# Reading an antibody interface with a BrnT family toxin

The target is a bacterial BrnT family toxin: MVYTKNKSFSFEWDNLKSEKNLKKHGVSFELAMTVFDDPWAWITTDEKHSTVTEVREWIVGLSDNGVLVVVFTKRLHGKVYRIISARAASRRERRIYEDFKKLSF

The starting binder is an antibody Fv: VH: QVQLVQSGAEVKKPGSSVKVSCKASGYTFESSFIHWVRQAPGQGLEWIGVIDIKDLLIAYNQKFKGRATITADKSTSTAYMELSSLRSEDTAVYYCARSGSRSSEDGGLFDVWGQGTLVTVSS VL: QIQLTQSPSSLSASVGDRVTITCSASSSNVDIYWYQQKPGKAPKAWIYKTSNLMSGVPSRFSGSGSGTDYTLTISSLQPEDFATYYCQQPKYPPTTFGGGTKVEIK

A model of the two together, with the target as the first chain:
């Protein structure tokens, strides 16, 4: 389990899934967790892949290397975030991210 | 006619969770953002986060990321905020507030507020 | 995040007095919105984009400022103006509020 000292929560993941994700998408879960430091990140529920006992969510935000989409679920009442997958954001997803950076002008 | 009506006051023990509801009426729910703001007794206002109702996109104050979960149900015109791992310092009145959407550039003007929900966290 | 410092934290004044409340932002290029809150009630939007009064706000209220320094002024205080006033920077998440200024009528 990997976590950062400056958060109220920690991260976990399956090491085999992390290796598969890196091969498939070129994104490590270590990089993916940096998205959670972005104060302009947006989160939404992945209703298609959620269950009653496991709500899956997407976070779209700036990582240490570009804008990513990270799929995660909360464990232990939000103390632990489990990373499920991560990939680079599409051009459309990056545009949505940039559009939502300000509440007013 | 436009109003936000919140669920009733709650008394909670440390370590538990609370979920506050906010039912909108009198306008097109999907055309707005809903914000959550709290106010500890005798204290100022602290923003928790916002949901874009149309696209169900949520942004959190980093302080609450991990503990706060904001959701909405379009079919009932209701927004929710859940706060987990409660501590005594979470004792506050919790408000929902409406703003315009990103297209109006008024996403920061809280023009309609709910009546507030007192959450008391005590051992 | 952008910090807002309001002053004074409280004041007492007589009906008819001119009252000025200040809000200082830790960064420029913000607009300041103002909210009025009476005891036991939710805040109400009062002034938006520095100087624009919300509908129904009496003309004795005004807002001004630029850069980092902003004010709310009541030209002739009335009994119904007893409230706490909060400034807000509405632009950049996390949107933040000043600590409030409680206005009491003598």

Binder residues are marked HC (heavy chain) or LC (light chain), and unmarked residues belong to the target. Numbering runs sequentially along each chain. All structures and binding effects here are computed estimates, with no experimental test behind them.

In the starting model, CDR-H2 lies along a target strand. HC Ile58 pairs its backbone with Ile43, while HC Leu57 rests against Trp42, Thr44 and the helical Phe100. Around them, HC Phe33 meets Leu103 and LC Pro93 meets Trp40. The heavy framework adds hydrogen bonds to residues including Phe36, Lys74, His77 and Tyr81. This design is our first baseline, and each improvement replaces it.

## CDR-L3 and the heavy-chain loops

Problem: What happens when LC Pro93Asp puts a negative charge in CDR-L3?

Solution: Predicted affinity falls sharply. The proline lies against Trp40, whereas the aspartate design has no reliable bound arrangement. A proline ring is a good nonpolar partner for an aromatic face, and a carboxylate probably cannot stand in for it. The baseline stays.

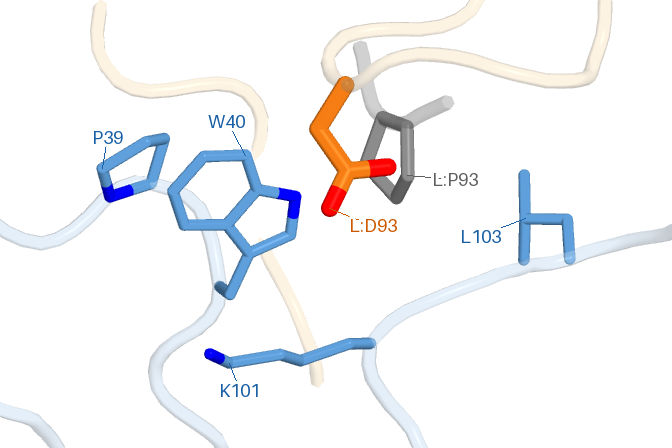
LC Pro93Asp is overlaid on the baseline pose, with the old side chain gray, the new one orange, and target Pro39, Trp40, Lys101 and Leu103 blue. Here and below, any dashes link polar atoms that lie close in one sampled model; only those that persist from model to model count as bonds in the text.

Problem: How does the design respond to HC Gly100Leu, in CDR-H3?

Solution: It is a better predicted binder and becomes the baseline. Neither residue touches the target consistently, so direct contacts do not explain the gain. One possibility is that replacing flexible glycine restricts the loop to more useful shapes.

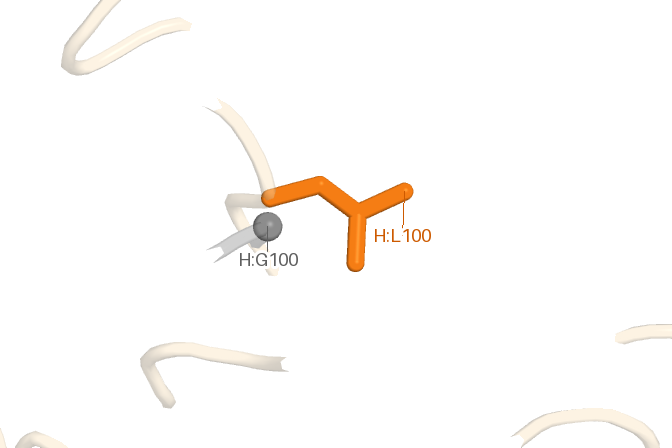
HC Gly100Leu is shown, with no target residue near enough to draw.

Problem: HC Phe33Trp enlarges an aromatic side chain in CDR-H1. What follows?

Solution: Predicted affinity is much lower, so phenylalanine stays. It contacts Leu103 and Phe105, and tryptophan keeps both while adding Phe100. Elsewhere, however, Phe105 loses its packing with HC His35 and its backbone hydrogen bond with LC Thr95. The larger ring may gain one neighbor at the cost of unseating the target's last residue.

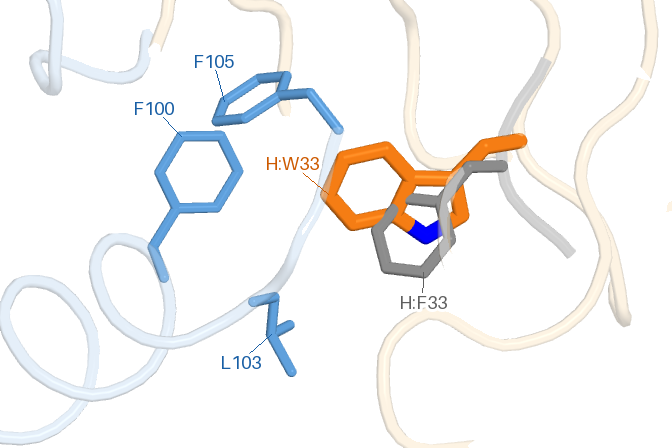
HC Phe33Trp appears beside Phe100, Leu103 and Phe105.

Problem: What does HC Arg102Phe do by exchanging a charge for a ring in CDR-H3?

Solution: The predicted effect is strongly negative, and arginine remains. It rests against Leu103 in the baseline, but the phenylalanine design cannot be placed with confidence. Arginine combines a flexible hydrocarbon stem with a polar tip, a combination that a rigid ring may be unable to imitate.

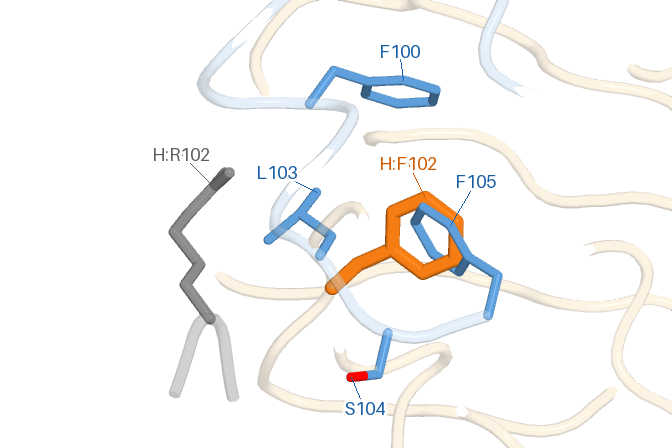
HC Arg102Phe is overlaid on the baseline pose near Phe100, Leu103, Ser104 and Phe105.

Problem: How do HC Ile58Trp, HC Gly108Leu and LC Pro90Asn fare together, across CDR-H2, CDR-H3 and CDR-L3?

Solution: This is a far poorer predicted binder, and none is kept. All three original residues make backbone-to-backbone hydrogen bonds: HC Ile58 with Ile43, HC Gly108 with Ser104, and LC Pro90 with Phe105. The new design yields no dependable complex. Added bulk or altered backbone preferences could disrupt these pairings, but we cannot blame any single mutation.

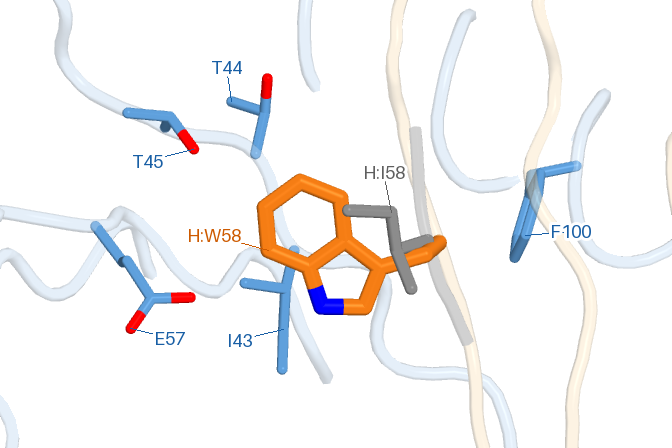
HC Ile58Trp is shown with Ile43, Thr44, Thr45, Glu57 and Phe100.

Problem: HC Gly107Ser adds a small polar side chain to CDR-H3. Which way does the prediction go?

Solution: Predicted affinity rises, and serine joins the baseline. Glycine only grazes Ser104, while serine hydrogen-bonds to that residue's backbone and sits against Leu103. These gains appear to outweigh the loss of packing between HC Arg102 and Leu103.

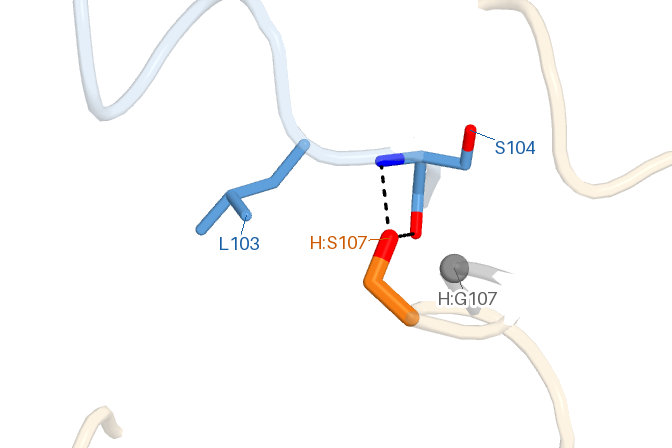
HC Gly107Ser appears with Leu103 and Ser104.

## The interface rim and the Trp40 patch

Problem: What comes of pairing HC Glu30Thr in CDR-H1 with HC Asp55Arg in CDR-H2?

Solution: The predicted effect is positive, and both carry forward. HC position 30 has no stable target contact before or after. HC Asp55 brushes Thr44, while arginine also reaches lightly to Ile96 and Asp99. Elsewhere, LC Tyr92 gains packing against Trp40. Removing two negative charges and placing a positive one near Asp99 may improve the electrostatics, although the two contributions cannot be separated.

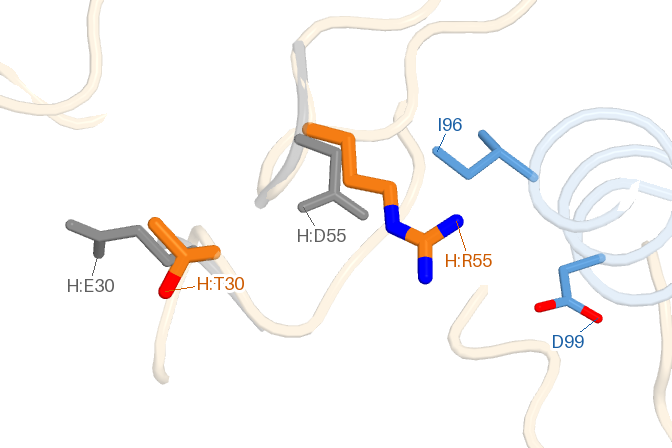
HC Asp55Arg and HC Glu30Thr are shown with Ile96 and Asp99.

Problem: What if CDR-L3 receives a large aromatic residue through LC Pro93Trp?

Solution: Predicted affinity falls steeply, so proline stays. In this baseline it nestles against Pro39, Trp40 and Phe105. Tryptophan retains only Trp40 from that set, adding packing and a hydrogen bond with Ser104. HC Arg102 regains Leu103, but HC Trp47 loses Phe105. Taken with the aspartate result, this suggests that proline's compact shape and constrained backbone both matter.

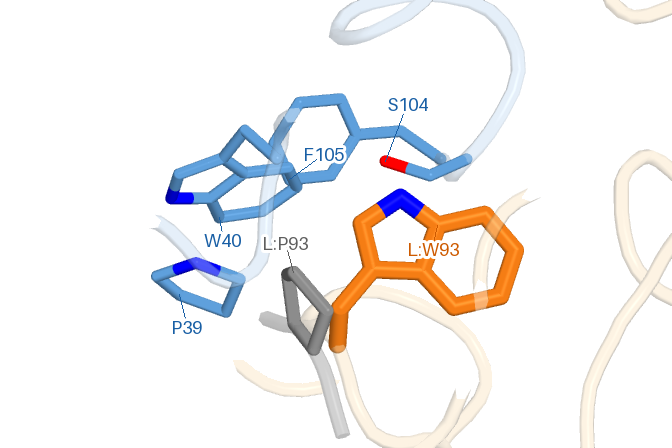
LC Pro93Trp appears among Pro39, Trp40, Ser104 and Phe105.

Problem: How does a design carrying HC Ser32Gly in CDR-H1 and HC Glu105Lys in CDR-H3 compare?

Solution: Predicted affinity is about the same, and the baseline stands. Neither position engages the target steadily, with either the old or the new residue. That may be why even a charge reversal is tolerated, though opposing effects could also cancel.

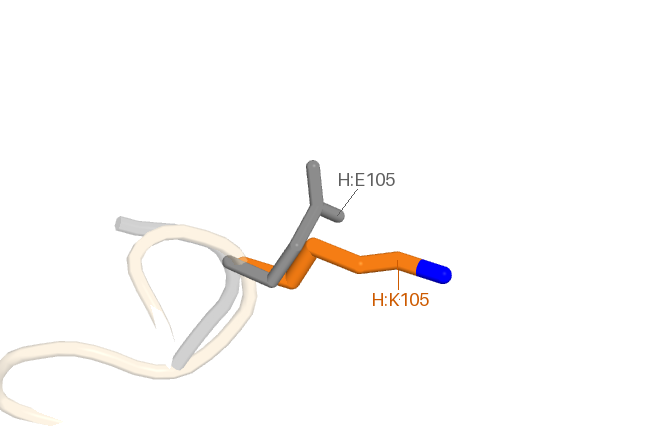
HC Glu105Lys is shown, with no target residue within drawing range.

Problem: What does HC Ser32Gly do alone?

Solution: The predicted effect is roughly neutral, and serine is retained. Neither serine nor glycine makes a lasting target contact. Comparing this design with the previous one suggests that HC Glu105Lys also contributes little in this background.

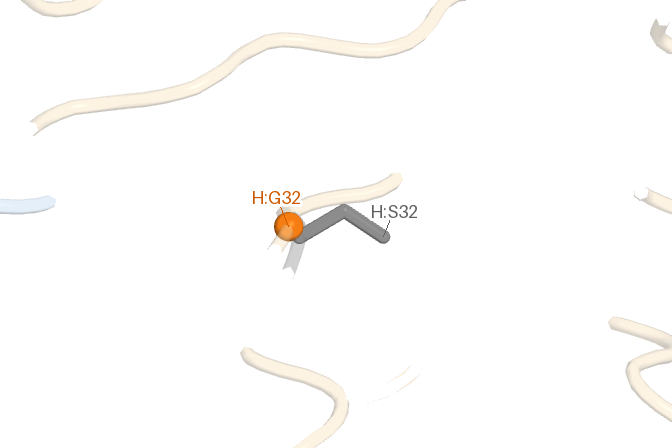
HC Ser32Gly appears without any nearby target residue.

## The target's tail and the Ile43 strand

Problem: HC Ser107His puts a larger polar group in CDR-H3. What is the result?

Solution: Predicted affinity is essentially unchanged, so serine stays. In the current baseline it hydrogen-bonds to the backbones of Lys102 and Phe105. Histidine keeps the Phe105 bond and packs against that residue, but gives up Lys102. The exchange looks about even.

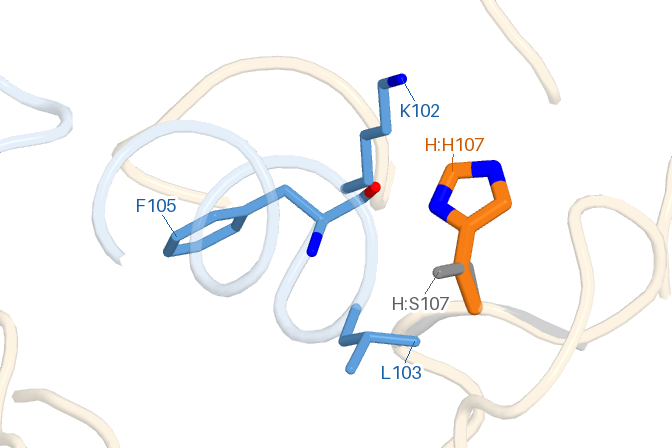
HC Ser107His is shown near Lys102, Leu103 and Phe105.

Problem: What happens when HC Ile58Thr introduces a hydroxyl into CDR-H2?

Solution: The design is a poorer predicted binder and is set aside. Both residues pair their backbones with Ile43, and threonine even adds a side-chain hydrogen bond to that backbone. The contacts alone therefore do not explain the loss. Perhaps the new bond fails to repay the cost of taking the hydroxyl out of water.

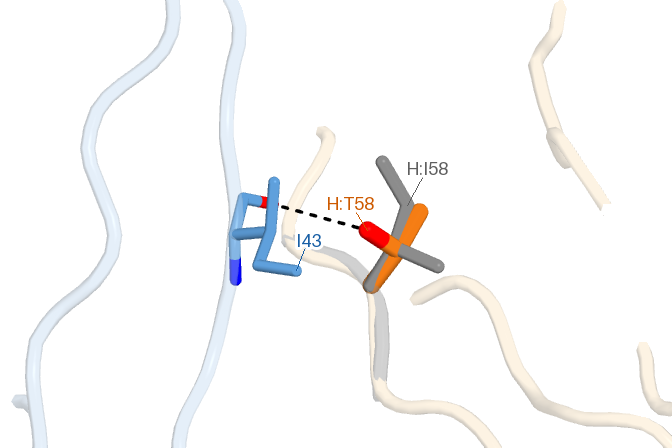
HC Ile58Thr appears beside Ile43.

Problem: How does CDR-H3 respond to HC Leu100Arg, HC Glu105Lys and HC Ser107Gly together?

Solution: Predicted affinity is higher, and all three enter the baseline. HC positions 100 and 105 still lack stable target contacts, and the return to glycine removes serine's bonds to Lys102 and Phe105. Yet HC Arg102, itself unchanged, now packs against Leu103, pairs with its backbone, and hydrogen-bonds to the backbone of Phe105. The loop seems to reorganize around this arginine, an effect we can credit only to the combination.

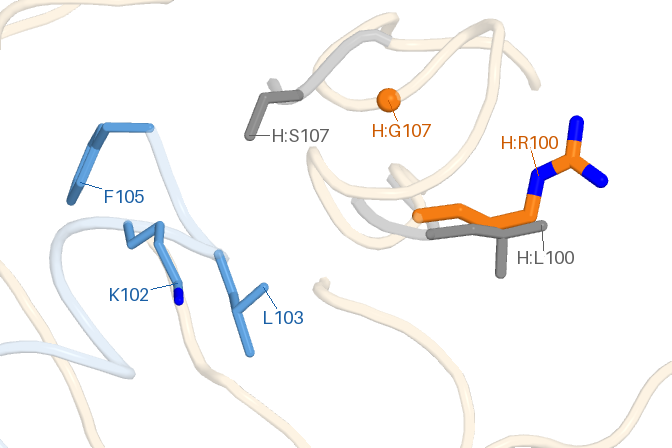
HC Ser107Gly and HC Leu100Arg are shown with Lys102, Leu103 and Phe105.

Problem: What does HC Arg102Tyr, offering a ring with a polar tip, do in this CDR-H3?

Solution: Predicted affinity falls, and arginine is kept. Arginine packs and hydrogen-bonds with both Leu103 and Phe105, whereas tyrosine preserves only the packing against Leu103. HC Phe33 also loses Ser104. A hydroxyl on a rigid ring apparently cannot reproduce arginine's bonding geometry.

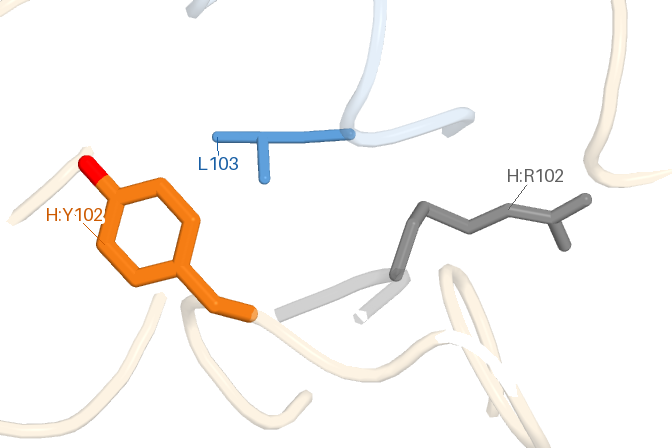
HC Arg102Tyr appears near Leu103, with the baseline binder overlaid on the new pose.

Problem: HC Ile58Val and HC Ala59Phe shrink one CDR-H2 residue and enlarge its neighbor. How do they fare?

Solution: The predicted effect is strongly negative, and neither is retained. Valine preserves the backbone pairing with Ile43. HC Ala59 fits against Phe100 and Phe105, but phenylalanine instead meets Pro39, Trp40 and Ala41, and the binder shifts on the target. New hydrogen bonds link HC Ala68 to Lys74 and HC Arg102 to Asp99 and Phe105. Meanwhile, HC Phe33 loses Leu103 and Ser104, and HC Trp47 loses Phe105. Crowding at HC position 59 is a plausible cause, though neither mutation is tested alone.

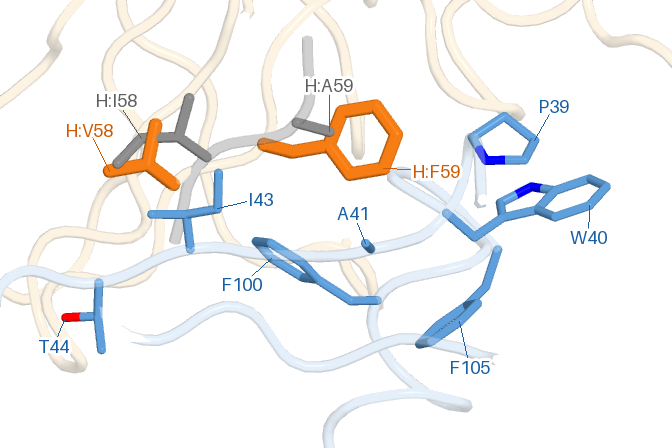
HC Ala59Phe and HC Ile58Val are shown with Pro39, Trp40, Ala41, Ile43, Thr44, Phe100 and Phe105.

Problem: What follows when HC Arg102Ile places a branched hydrocarbon in CDR-H3?

Solution: Predicted affinity is lower, so the baseline holds. Isoleucine merely brushes Leu103, giving up arginine's packing and hydrogen bonds along the tail. HC Val50 and HC Ala59 also lose contact with Phe105. Together with phenylalanine and tyrosine, this points to a need for both flexible reach and hydrogen-bond donors.

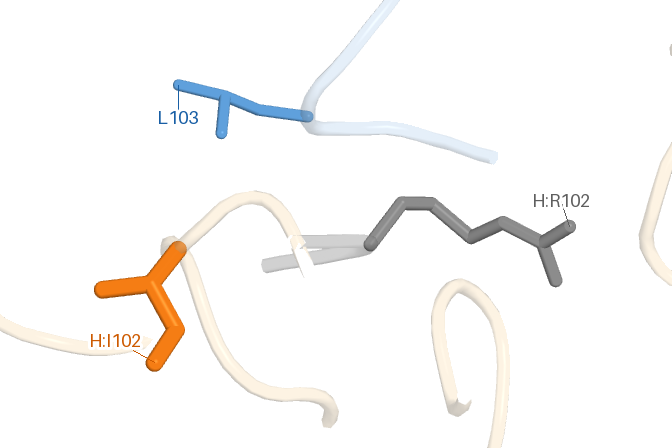
HC Arg102Ile appears beside Leu103, with the baseline binder superimposed on the new pose.

Problem: How does CDR-L3 take to a longer acidic side chain, LC Pro93Glu?

Solution: The design is a much poorer predicted binder, and proline remains. Its contacts with Pro39, Trp40 and Phe105 give way to a model with no trustworthy binding position. As with aspartate, charge probably suits this nonpolar patch badly, and all three replacements sacrifice proline's compact ring.

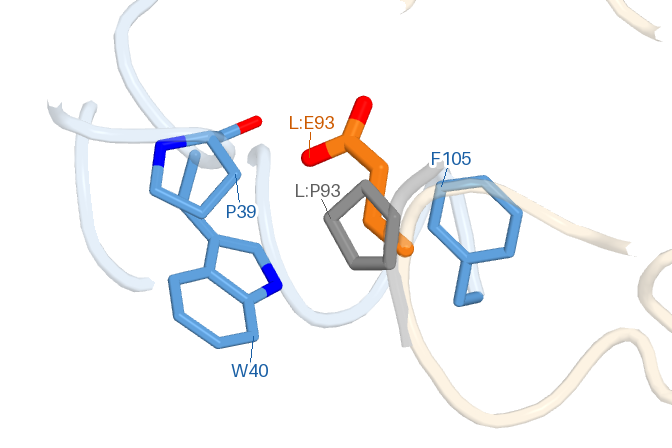
LC Pro93Glu is shown with Pro39, Trp40 and Phe105.

## The whole interface

The best design overall is: VH: QVQLVQSGAEVKKPGSSVKVSCKASGYTFTSSFIHWVRQAPGQGLEWIGVIDIKRLLIAYNQKFKGRATITADKSTSTAYMELSSLRSEDTAVYYCARSRSRSSKDGGLFDVWGQGTLVTVSS VL: QIQLTQSPSSLSASVGDRVTITCSASSSNVDIYWYQQKPGKAPKAWIYKTSNLMSGVPSRFSGSGSGTDYTLTISSLQPEDFATYYCQQPKYPPTTFGGGTKVEIK

It carries HC Glu30Thr, HC Asp55Arg, HC Gly100Arg and HC Glu105Lys relative to the start. It is a far better predicted binder, with a confidently modeled interface.

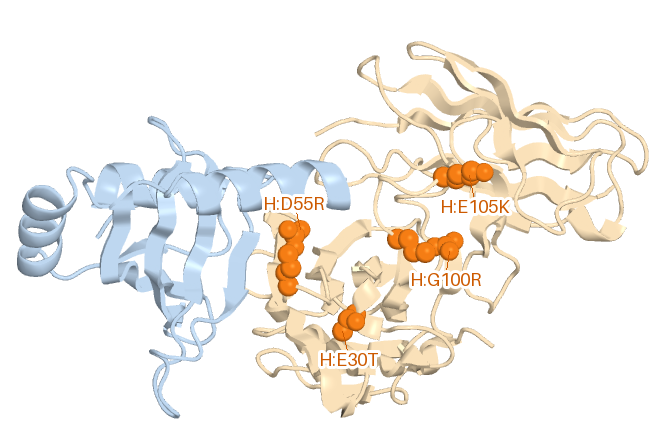
The final complex shows the target in pale blue and the binder in pale orange, with side chains that differ from the start as orange spheres.

What, then, does this target want? The predictions favor backbone pairing with its Ile43 strand through HC position 58, where isoleucine is preferred to threonine, flanked by hydrophobic packing from HC Leu57 and HC Tyr60. Framework residues, including HC Gln62, HC Thr69 and HC Ser84, supply further hydrogen bonds.

They also favor a closely fitted, largely nonpolar seat for the target's tail and Trp40. HC Phe33 meets Leu103, while HC Trp47, HC Val50 and the small HC Ala59 surround Phe105. LC Pro93 bridges Phe105 and Trp40, with LC Tyr92 alongside. At HC position 102, arginine's long stem and hydrogen-bonding tip outperform every alternative tried.

The models argue against acids or tryptophan at LC position 93, tryptophan at HC position 33, aromatic or branched replacements for HC Arg102 and, less certainly, bulk at HC position 59. They favor preserving this core while varying the loop positions around it, where combinations that make the heavy chain more positive raise predicted affinity despite little direct contact from the mutated residues.